# A helical minibinder on a TetR C-terminal domain

The binder covers a mostly helical surface of the TetR C-terminal domain-containing protein from Geodermatophilus sabuli, a member of the tetracycline repressor family. Leucines, valines, alanines and aromatic residues make much of this surface hydrophobic, with charged side chains alongside them. The 63-residue minibinder lays two helices across it.

Target sequence: MGPGNLAWLDRGLAALEDTPLDDGQRIAVLMGLLPMVHGQARFTVDLERGYAADPEGAGRGYGATLGSLLDPDRFPALARAVTAGVFDAAPPGDAGELGSELDTGFRFALGCYLDGVAAVIARSANRSPARPGG

Starting binder: MSDDYEIKLLKLVIEILETQLEGSDPEDPNSRVLRIAIRRLKKLVEELEEEQERKRRRRRRRR

Predicted starting complex, target first:
Amino acid sequence: MGPGNLAWLDRGLAALEDTPLDDGQRIAVLMGLLPMVHGQARFTVDLERGYAADPEGAGRGYGATLGSLLDPDRFPALARAVTAGVFDAAPPGDAGELGSELDTGFRFALGCYLDGVAAVIARSANRSPARPGG
Amino acid sequence: MSDDYEIKLLKLVIEILETQLEGSDPEDPNSRVLRIAIRRLKKLVEELEEEQERKRRRRRRRR
């Protein structure tokens, strides 16, 4: 990788330097964040390519194709997710813009990631003895 | 919440993805992956910054 990766790591460590995380935790957070963002975007592109490749399939896309291939007796949880529309593009109309279920999933997963980091930080800052009654 | 580091981290991810995009062949399918990731991150950063600004205005008005 180019010099941008080194700058990313250094600036990321600096962004976390005022937290109680140790250096290993800081690196772990930084190295996990980029692949998660990239993987979520790749998943979206793969689903979009499924729609573009088969417009005659009535815009079935990945979710409908996956649902037709699944044995719901063997994969009941995945079948429920397909039926709920997790793998579909958002229906046109209601959101007006990009009310994609994939954008919602991205925000949820990234939020969980960042909330987990925040929880570790809070526990580290809260290792002090029980505070007095006020 | 102390979220200042979160916005900094997200902006840094945007920068690395933009650098990768500049070095990529525009016809490479990975260039579209990078564009989508960057767009989503920028939208999220915008929303977080707006939320922080609203919280600051509310605190000043309460005082």
């Amino acid at each position: 990788m180019g010099p941008g990766n080194l700058a990313w790591l250094d600036r990321g460590l600096a962004a976390l330097e005022d937290t109680p995380l140790d250096d290993g935790q800081r690196i772990a957070v930084l190295m996990g964040l980029l692949p998660m963002v990239h993987g979520q975007a790749r998943f979206t592109v793969d689903l979009e390519r499924g729609y573009a490749a088969d417009p005659e399939g009535a815009g079935r896309g990945y979710g409908a194709t996956l649902g037709s291939l699944l044995d719901p007796d063997r994969f009941p949880a995945l079948a429920r997710a397909v039926t709920a529309g997790v793998f579909d593009a958002a229906p046109p109309g209601d959101a007006g813009e990009l009310g994609s279920e994939l954008d919602t999933g991205f925000r949820f997963a990234l939020g969980c990631y960042l909330d987990g980091v925040a929880a570790v930080i809070a526990r580290s800052a809260n290792r002090s003895p029980a505070r007095p009654g006020g | 919440m102390s979220d200042d580091y979160e916005i900094k981290l997200l902006k840094l991810v945007i920068e690395i993805l933009e650098t990768q995009l500049e070095g990529s062949d525009p016809e490479d399918p990975n260039s579209r992956v990078l564009r989508i990731a960057i767009r989503r991150l920028k939208k999220l950063v915008e929303e977080l910054e707006e939320e922080q600004e609203r919280k600051r205005r509310r605190r000043r008005r309460r005082r």

Every structure and binding outcome here comes from computation rather than experiment. Each round applies replacements to the parent, the best design so far. Binder helix 1 lies along target W8, L16, L33, L34 and L114, while helix 2 covers the target stretch from V37 to E48 and reaches D103, F106 and L110.

## Helix 1 and the patch around target A41

Round 1 tests E6→M/L12→V, both in helix 1. Binder E6 rests against target L114, and binder L12 against target W8 and R11. The variant's predicted affinity stays about level with the parent's, so the starting design is kept. Methionine still meets target L114, while valine trades target W8 for G12. Nearby packing shifts too, apparently at little net cost.

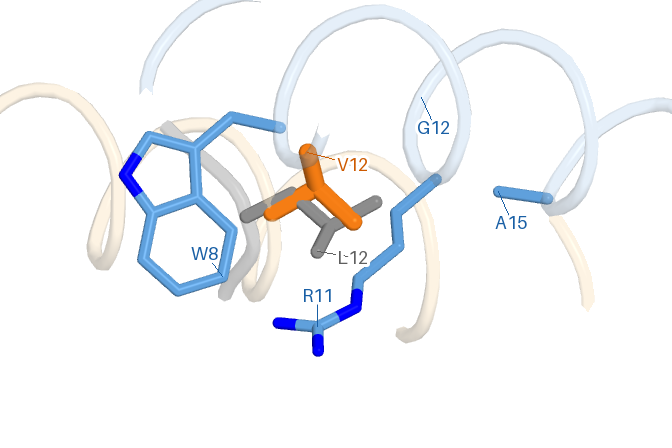
L12→V beside target W8, R11 and G12, with the old side chain gray, the new one orange and target residues blue. In every panel, a dashed line is a polar contact in that particular model; the description keeps to bonds found in a majority of the models.

Round 2 brings K8→W/V33→L/R40→T. Binder K8 grazes target A15. In helix 2, V33 sits among target H38, A41, R42 and V45, while binder R40 hydrogen-bonds to target T44, lies against F106 and forms a salt bridge with D103. The modeled complex suggests that these replacements greatly loosen binding, and they are dropped. Tryptophan reaches target R11 and A15, but leucine loses H38 and V45. Threonine hydrogen-bonds to target D103 and touches F106 and R107, leaving T44. It may be too short for this site, though either larger replacement could also fit poorly.

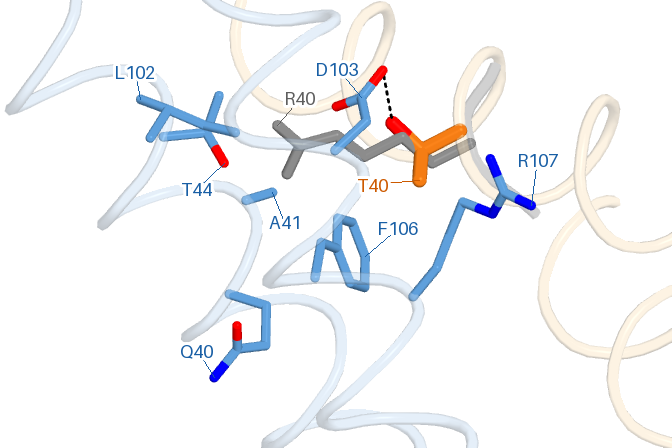
R40→T among target T44, D103, F106 and R107.

Round 3 tries E15→Q/V33→A/R40→M. Binder E15 pairs with target R11, while binder V33 and R40 sit by target A41 and D103, respectively. Given these replacements, the binder is expected to bind no differently, and the parent stays. Glutamine hydrogen-bonds to target R11, alanine keeps only A41 and R42, and methionine lies against D103 and F106. Neither lost salt bridge seems essential.

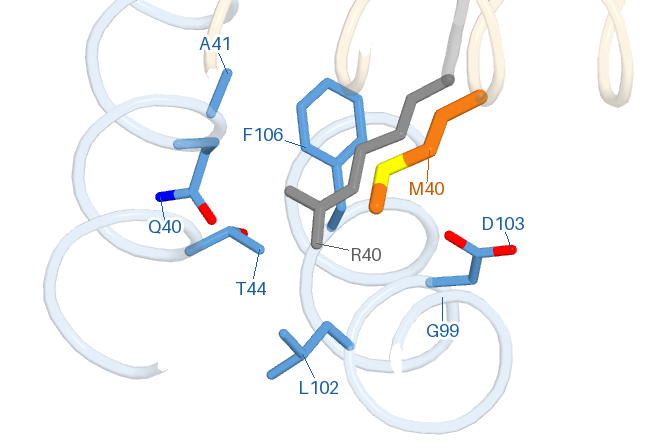
R40→M near target T44, D103 and F106.

Round 4 makes V33→E/I36→A/L44→Y along helix 2. Binder V33 and I36 share target A41, and binder L44 touches target L110. The predicted hold on the target is unchanged, so nothing carries forward. Glutamate forms a salt bridge with target R42, and tyrosine spreads over R107, L110, G111 and L114, but alanine hardly reaches the surface. Gains and losses may cancel.

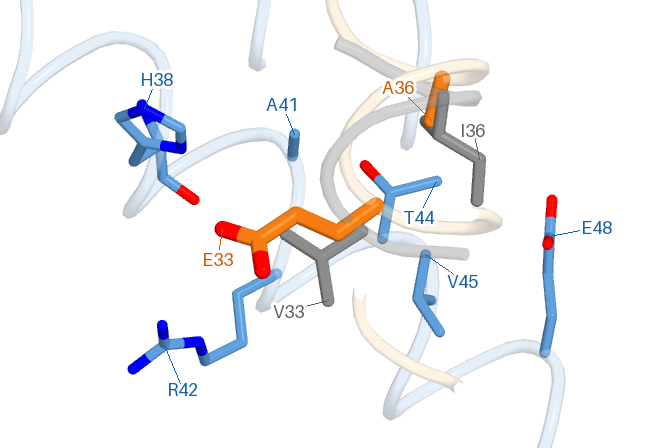
V33→E/I36→A facing target A41, R42 and V45.

Round 5 introduces K8→D/R40→Q/E47→A. Binder K8 skims target A15, while binder R40 and E47 pair with target D103 and R107, respectively. Computed binding comes out about equal to that of the parent, which is retained. Aspartate and alanine make little contact, while glutamine hydrogen-bonds to target D103 and keeps F106. As with methionine, a fairly long neutral side chain appears able to stand in for arginine.

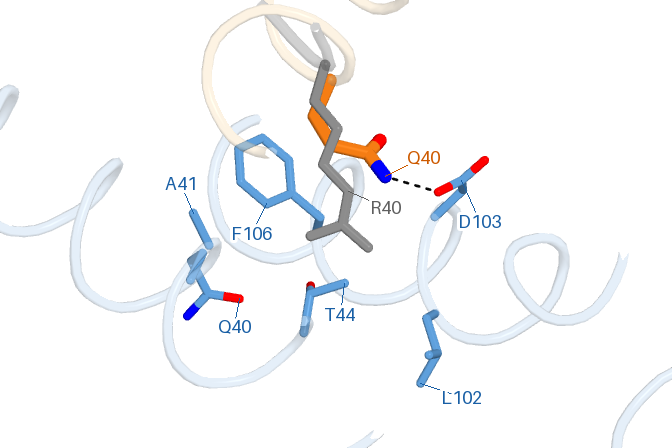
R40→Q beside target T44, D103 and F106.

## Along target V37, V45 and L110

Round 6 tests V33→I/L44→Q. Binder V33 contacts target H38, A41, R42 and V45, and binder L44 meets target L110. The variant's predicted affinity rises above the parent's, and it becomes the new parent. Isoleucine keeps all of valine's partners, glutamine stays on target L110, and binder N30 gains a hydrogen bond to target H38, although some packing is lost elsewhere. Isoleucine adds a carbon while preserving valine's branching near the backbone, so it may fill the site better. Its effect cannot be separated from glutamine's.

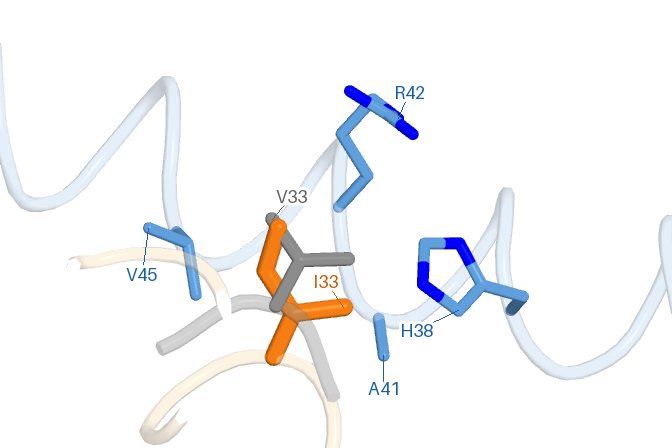
V33→I among target H38, A41, R42 and V45.

Round 7 applies P29→I/I36→V. Binder P29, early in helix 2, brushes target R49, and binder I36 touches target A41 and L98. The model suggests no change in binding, and the parent stands. Isoleucine now lies on target V45 and R49, and valine on A41 and T44. Extra hydrophobic contact at this end of the helix seems to offer little.

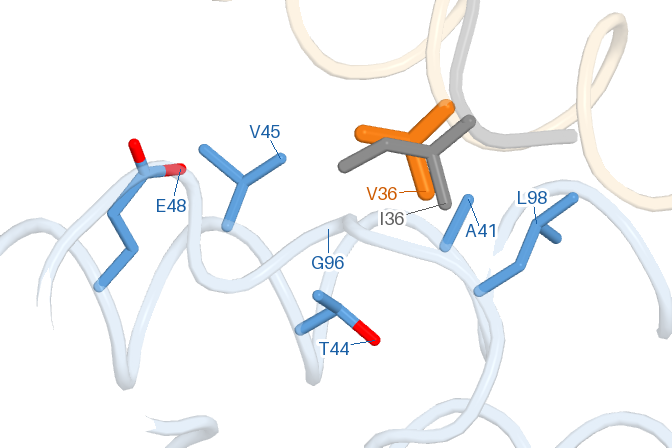
I36→V near target A41, T44 and L98.

Round 8 combines E6→R/L17→F/R40→W. Binder E6 touches target L114, binder L17 touches target L34, and binder R40 engages target T44, D103 and F106. With these replacements, the binder is predicted to bind better, and all three pass into the parent. Arginine keeps target L114 and adds a salt bridge to D115. Phenylalanine spans target L34 and V37, and tryptophan covers Q40, A41, T44, D103 and F106. Binder K43 now pairs with target D103. The broad rings plausibly bury more surface while the charges complement the target's aspartates, but no replacement can take sole credit.

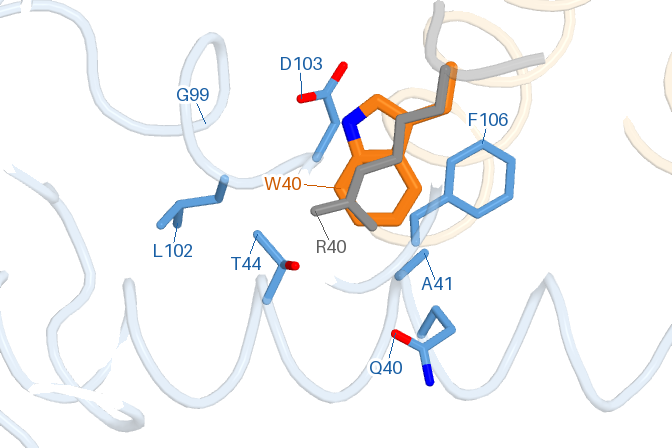
R40→W against target Q40, A41, T44, D103 and F106.

## The helix ends and the patch around target L34

Round 9 tries Y5→W/K43→V/Q44→V. Binder Y5, early in helix 1, nestles among target L16, T19, V117 and I121. Binder K43 pairs with target D103, and binder Q44 touches target L110. The variant's modeled hold is unchanged, leaving the parent in place. Tryptophan adds target L114 and A118, and both valines reach L102. This packing may only offset the lost salt bridge.

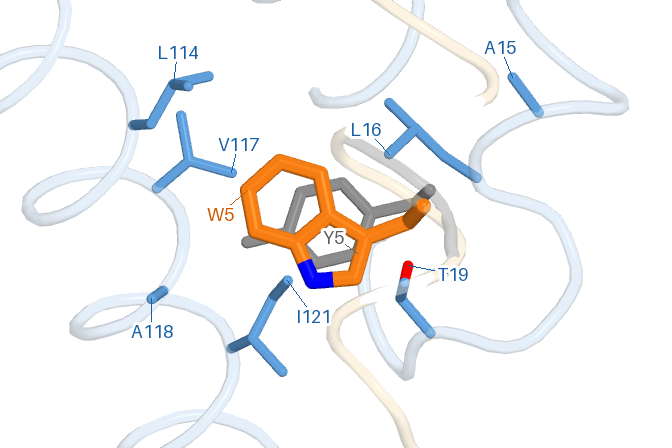
Y5→W among target L16, T19, V117 and I121.

Round 10 tests Y5→W/P29→E. Binder Y5 occupies the patch around target V117, and binder P29 lightly touches target R49. Predicted binding comes out about equal, and the parent stays. Tryptophan again widens its footprint. Glutamate meets target V45 and pairs with R49, but also approaches D46, where repulsion may cancel the attraction.

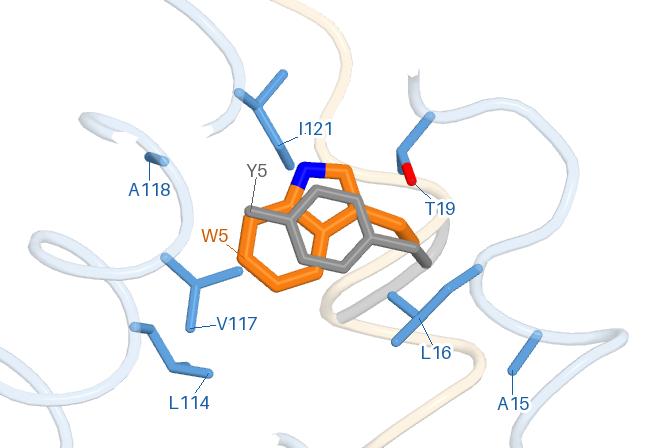
Y5→W beside target L114, V117 and A118.

Round 11 makes V13→Y/F17→S/W40→Y. Binder V13 lies on target L33 and L34, binder F17 on target L34 and V37, and binder W40 across the site between target A41 and F106. Computed affinity sinks far below the parent's, and the variant is discarded. Binder Y13 adds target W8 and a hydrogen bond to the L30 backbone, but serine only grazes target H38. Binder Y40 hydrogen-bonds to target D103 and keeps F106 while losing Q40, A41 and T44. The bond from binder N30 to target H38 also disappears. Lost packing at positions 17 and 40 is a likely cause, and crowding at 13 may contribute.

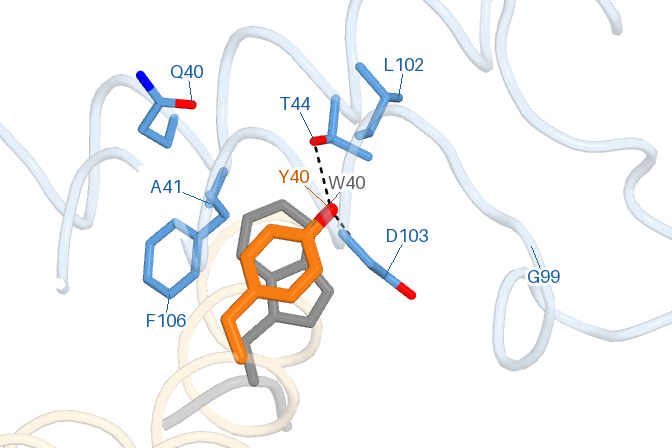
W40→Y near target A41, T44, D103 and F106.

Round 12 brings Y5→W/N30→E. Binder Y5 sits by target L16 and V117, and binder N30 hydrogen-bonds to target H38. The modeled complex suggests that binding does not change, so neither replacement is kept. Tryptophan again reaches target L114 and A118, while glutamate preserves the bond to H38 and also leans against it. The original residues may already serve these sites adequately.

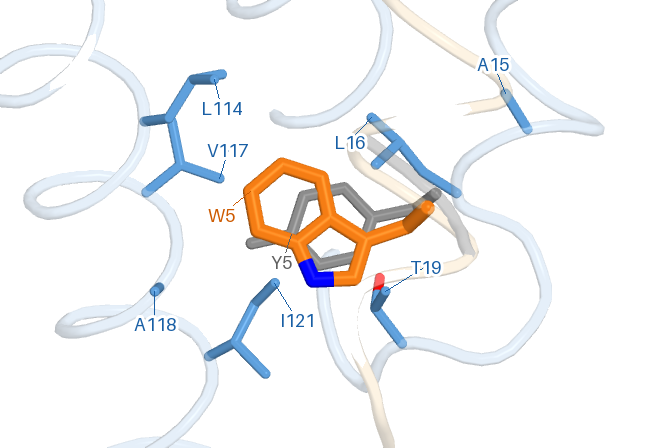
Y5→W with target L16, L114, A118 and I121.

Round 13 applies P29→E/K43→V. Binder P29 is just within reach of target R49, and binder K43 pairs with target D103. So altered, the binder is expected to bind no differently, and the parent is retained. Glutamate again sits near both target R49 and D46, while valine exchanges the D103 salt bridge for contact with L102. Both look like even trades.

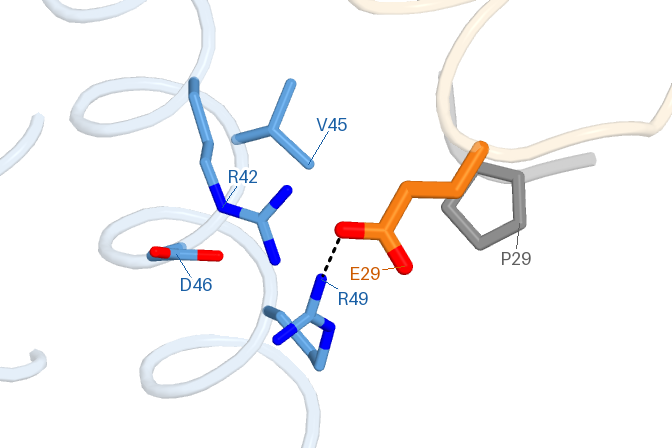
P29→E near target D46 and R49.

Round 14 joins Y5→W/P29→E/N30→E. The parent's tyrosine lies in the target V117 patch, its proline skims R49, and its asparagine bonds to H38. The expected hold is unchanged, and the parent stays. Tryptophan and binder E30 repeat their earlier contacts, while binder E29 pairs with both target R42 and R49, still close to D46. Such peripheral salt bridges may earn little because water competes for the charges.

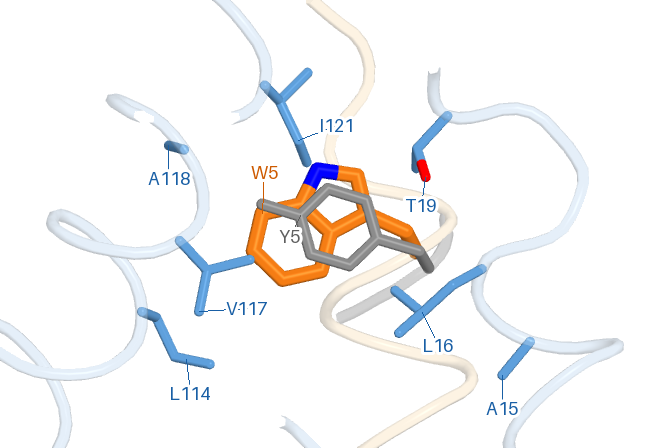
Y5→W facing target T19, L114, V117 and I121.

## Target E48 and the inner faces of the helices

Round 15 tests R32→E/R39→I. Binder R32 lies on target V45 and pairs with E48, while binder R39 hardly reaches target S100. Computed binding comes out about level, so the parent is kept. Glutamate retains target V45 and faces the like charge of E48, but finds a salt bridge with R49 that may compensate. Isoleucine makes no lasting contact.

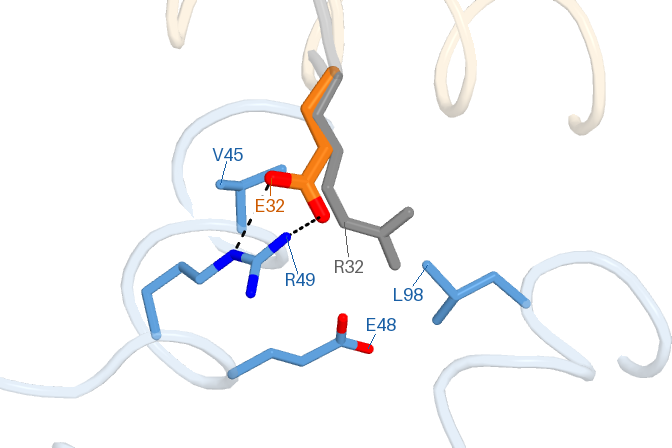
R32→E beside target V45, E48 and R49.

Round 16 tries N30→E/I36→T/Q44→V, at binder positions that contact target H38, A41 and L110, respectively. The variant's predicted affinity stays about level with the parent's, and it is set aside. Each new side chain keeps its predecessor's partner, which may explain the tolerance for changes in size and polarity.

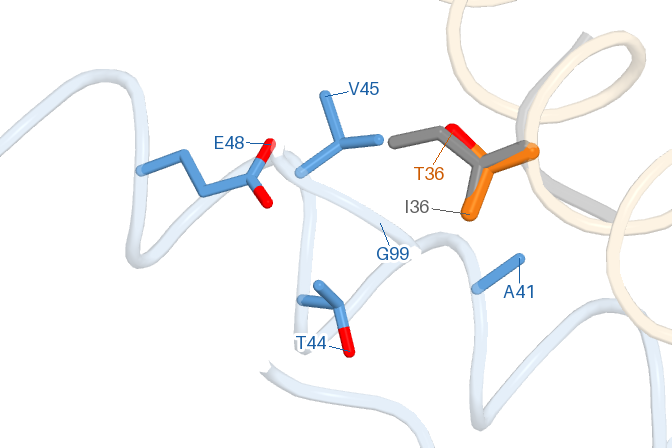
I36→T near target A41, T44 and V45.

Round 17 introduces L10→M/F17→H/K43→L. Binder L10 touches target L110, binder F17 covers target L34 and V37, and binder K43 pairs with target D103. The model suggests that this set loosens binding, so the parent stands. Methionine shifts to target L114 and leucine meets L102, while histidine only brushes L34 and V37. Since losing binder K43 is tolerated in rounds 9 and 13, the smaller, more polar ring at 17 is the leading suspect, though it is not tested alone.

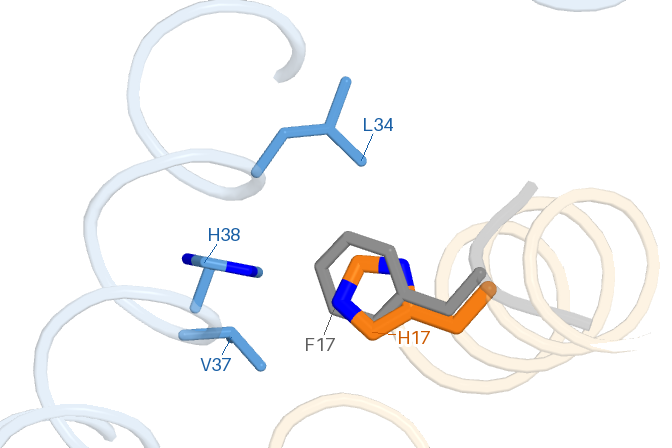
F17→H facing target L34, V37 and H38.

Round 18 makes L9→I/I36→V/E47→I. Binder L9 rests on target A15 and L16, binder I36 touches target A41, and binder E47 pairs with target R107. Given these replacements, the binder is expected to bind much as before, and none is adopted. Binder I9 moves to target L30 and L33, valine keeps target A41, and binder I47 has no stable partner. One hydrophobic contact seems to substitute for another, and the salt bridge again appears dispensable.

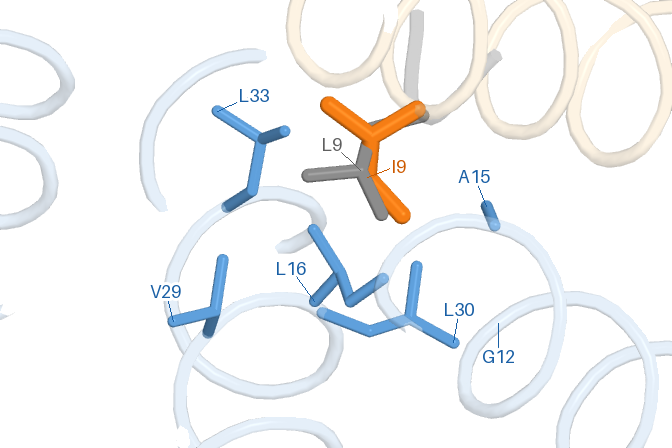
L9→I among target A15, L16, L30 and L33.

Round 19 applies I16→A/R32→L/L41→M. Binder I16 touches target W8 and L34, binder R32 engages target V45 and E48, and binder L41 meets target V37. The predicted hold is unchanged, and the parent remains. Alanine keeps only target W8, leucine trades the E48 salt bridge for L98, and methionine adds F106. New packing from helix 2 may balance the losses on helix 1.

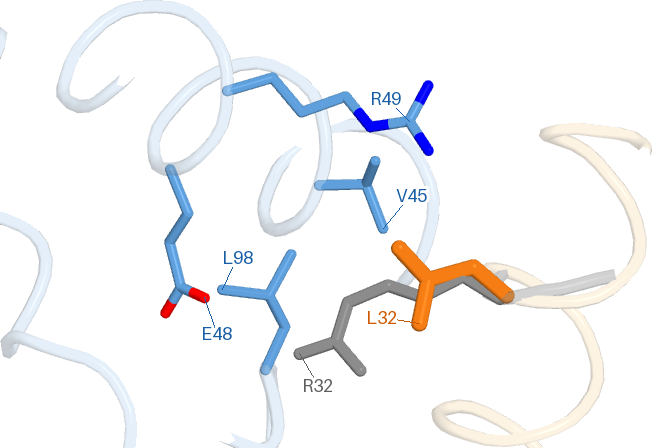
R32→L near target V45, E48 and L98.

## The whole interface

The best design is the round 8 variant, which carries E6→R/L17→F/V33→I/R40→W/L44→Q relative to the start. It is predicted to bind far better than the starting design, and its interface is modeled with confidence.

Final binder: MSDDYRIKLLKLVIEIFETQLEGSDPEDPNSRILRIAIRWLKKQVEELEEEQERKRRRRRRRR

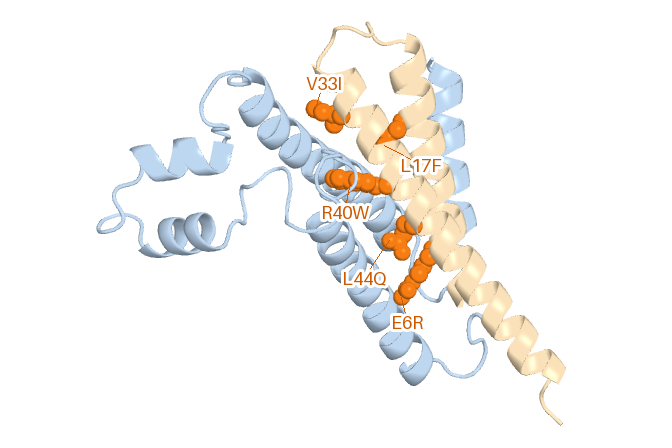
The final complex, with the target pale blue, the binder pale orange and side chains that differ from the start as orange spheres.

The predictions favor substantial hydrophobic side chains at the center of the interface: binder F17 over target L34 and V37, binder I33 among target H38, A41, R42 and V45, and binder W40 between target A41 and F106. Binder R6, which pairs with target D115, and binder Q44 arrive in the same rounds, so the credit is shared. Binder Y5, L9, L10, L12, V13, I16 and L41 supply the surrounding packing.

The models are more permissive elsewhere. Binder position 36 accepts smaller residues, and 44 accepts polar or nonpolar ones. Salt bridges from binder positions 15, 32, 43 and 47 can each be given up in the combinations tried. Tryptophan at 5 and glutamate at 29 or 30 add contacts without a predicted gain.

The predictions argue mainly against thinning the central packing. Serine or histidine at binder position 17, and threonine or tyrosine at 40, appear only in variants expected to bind more weakly, even where they form new hydrogen bonds. Their companions K8→W, L10→M, V13→Y, V33→L and K43→L remain uncertain. Overall, the modeled target favors well-fitted nonpolar bulk over its L34, V37, A41 and F106 surface more than added contacts at the rim.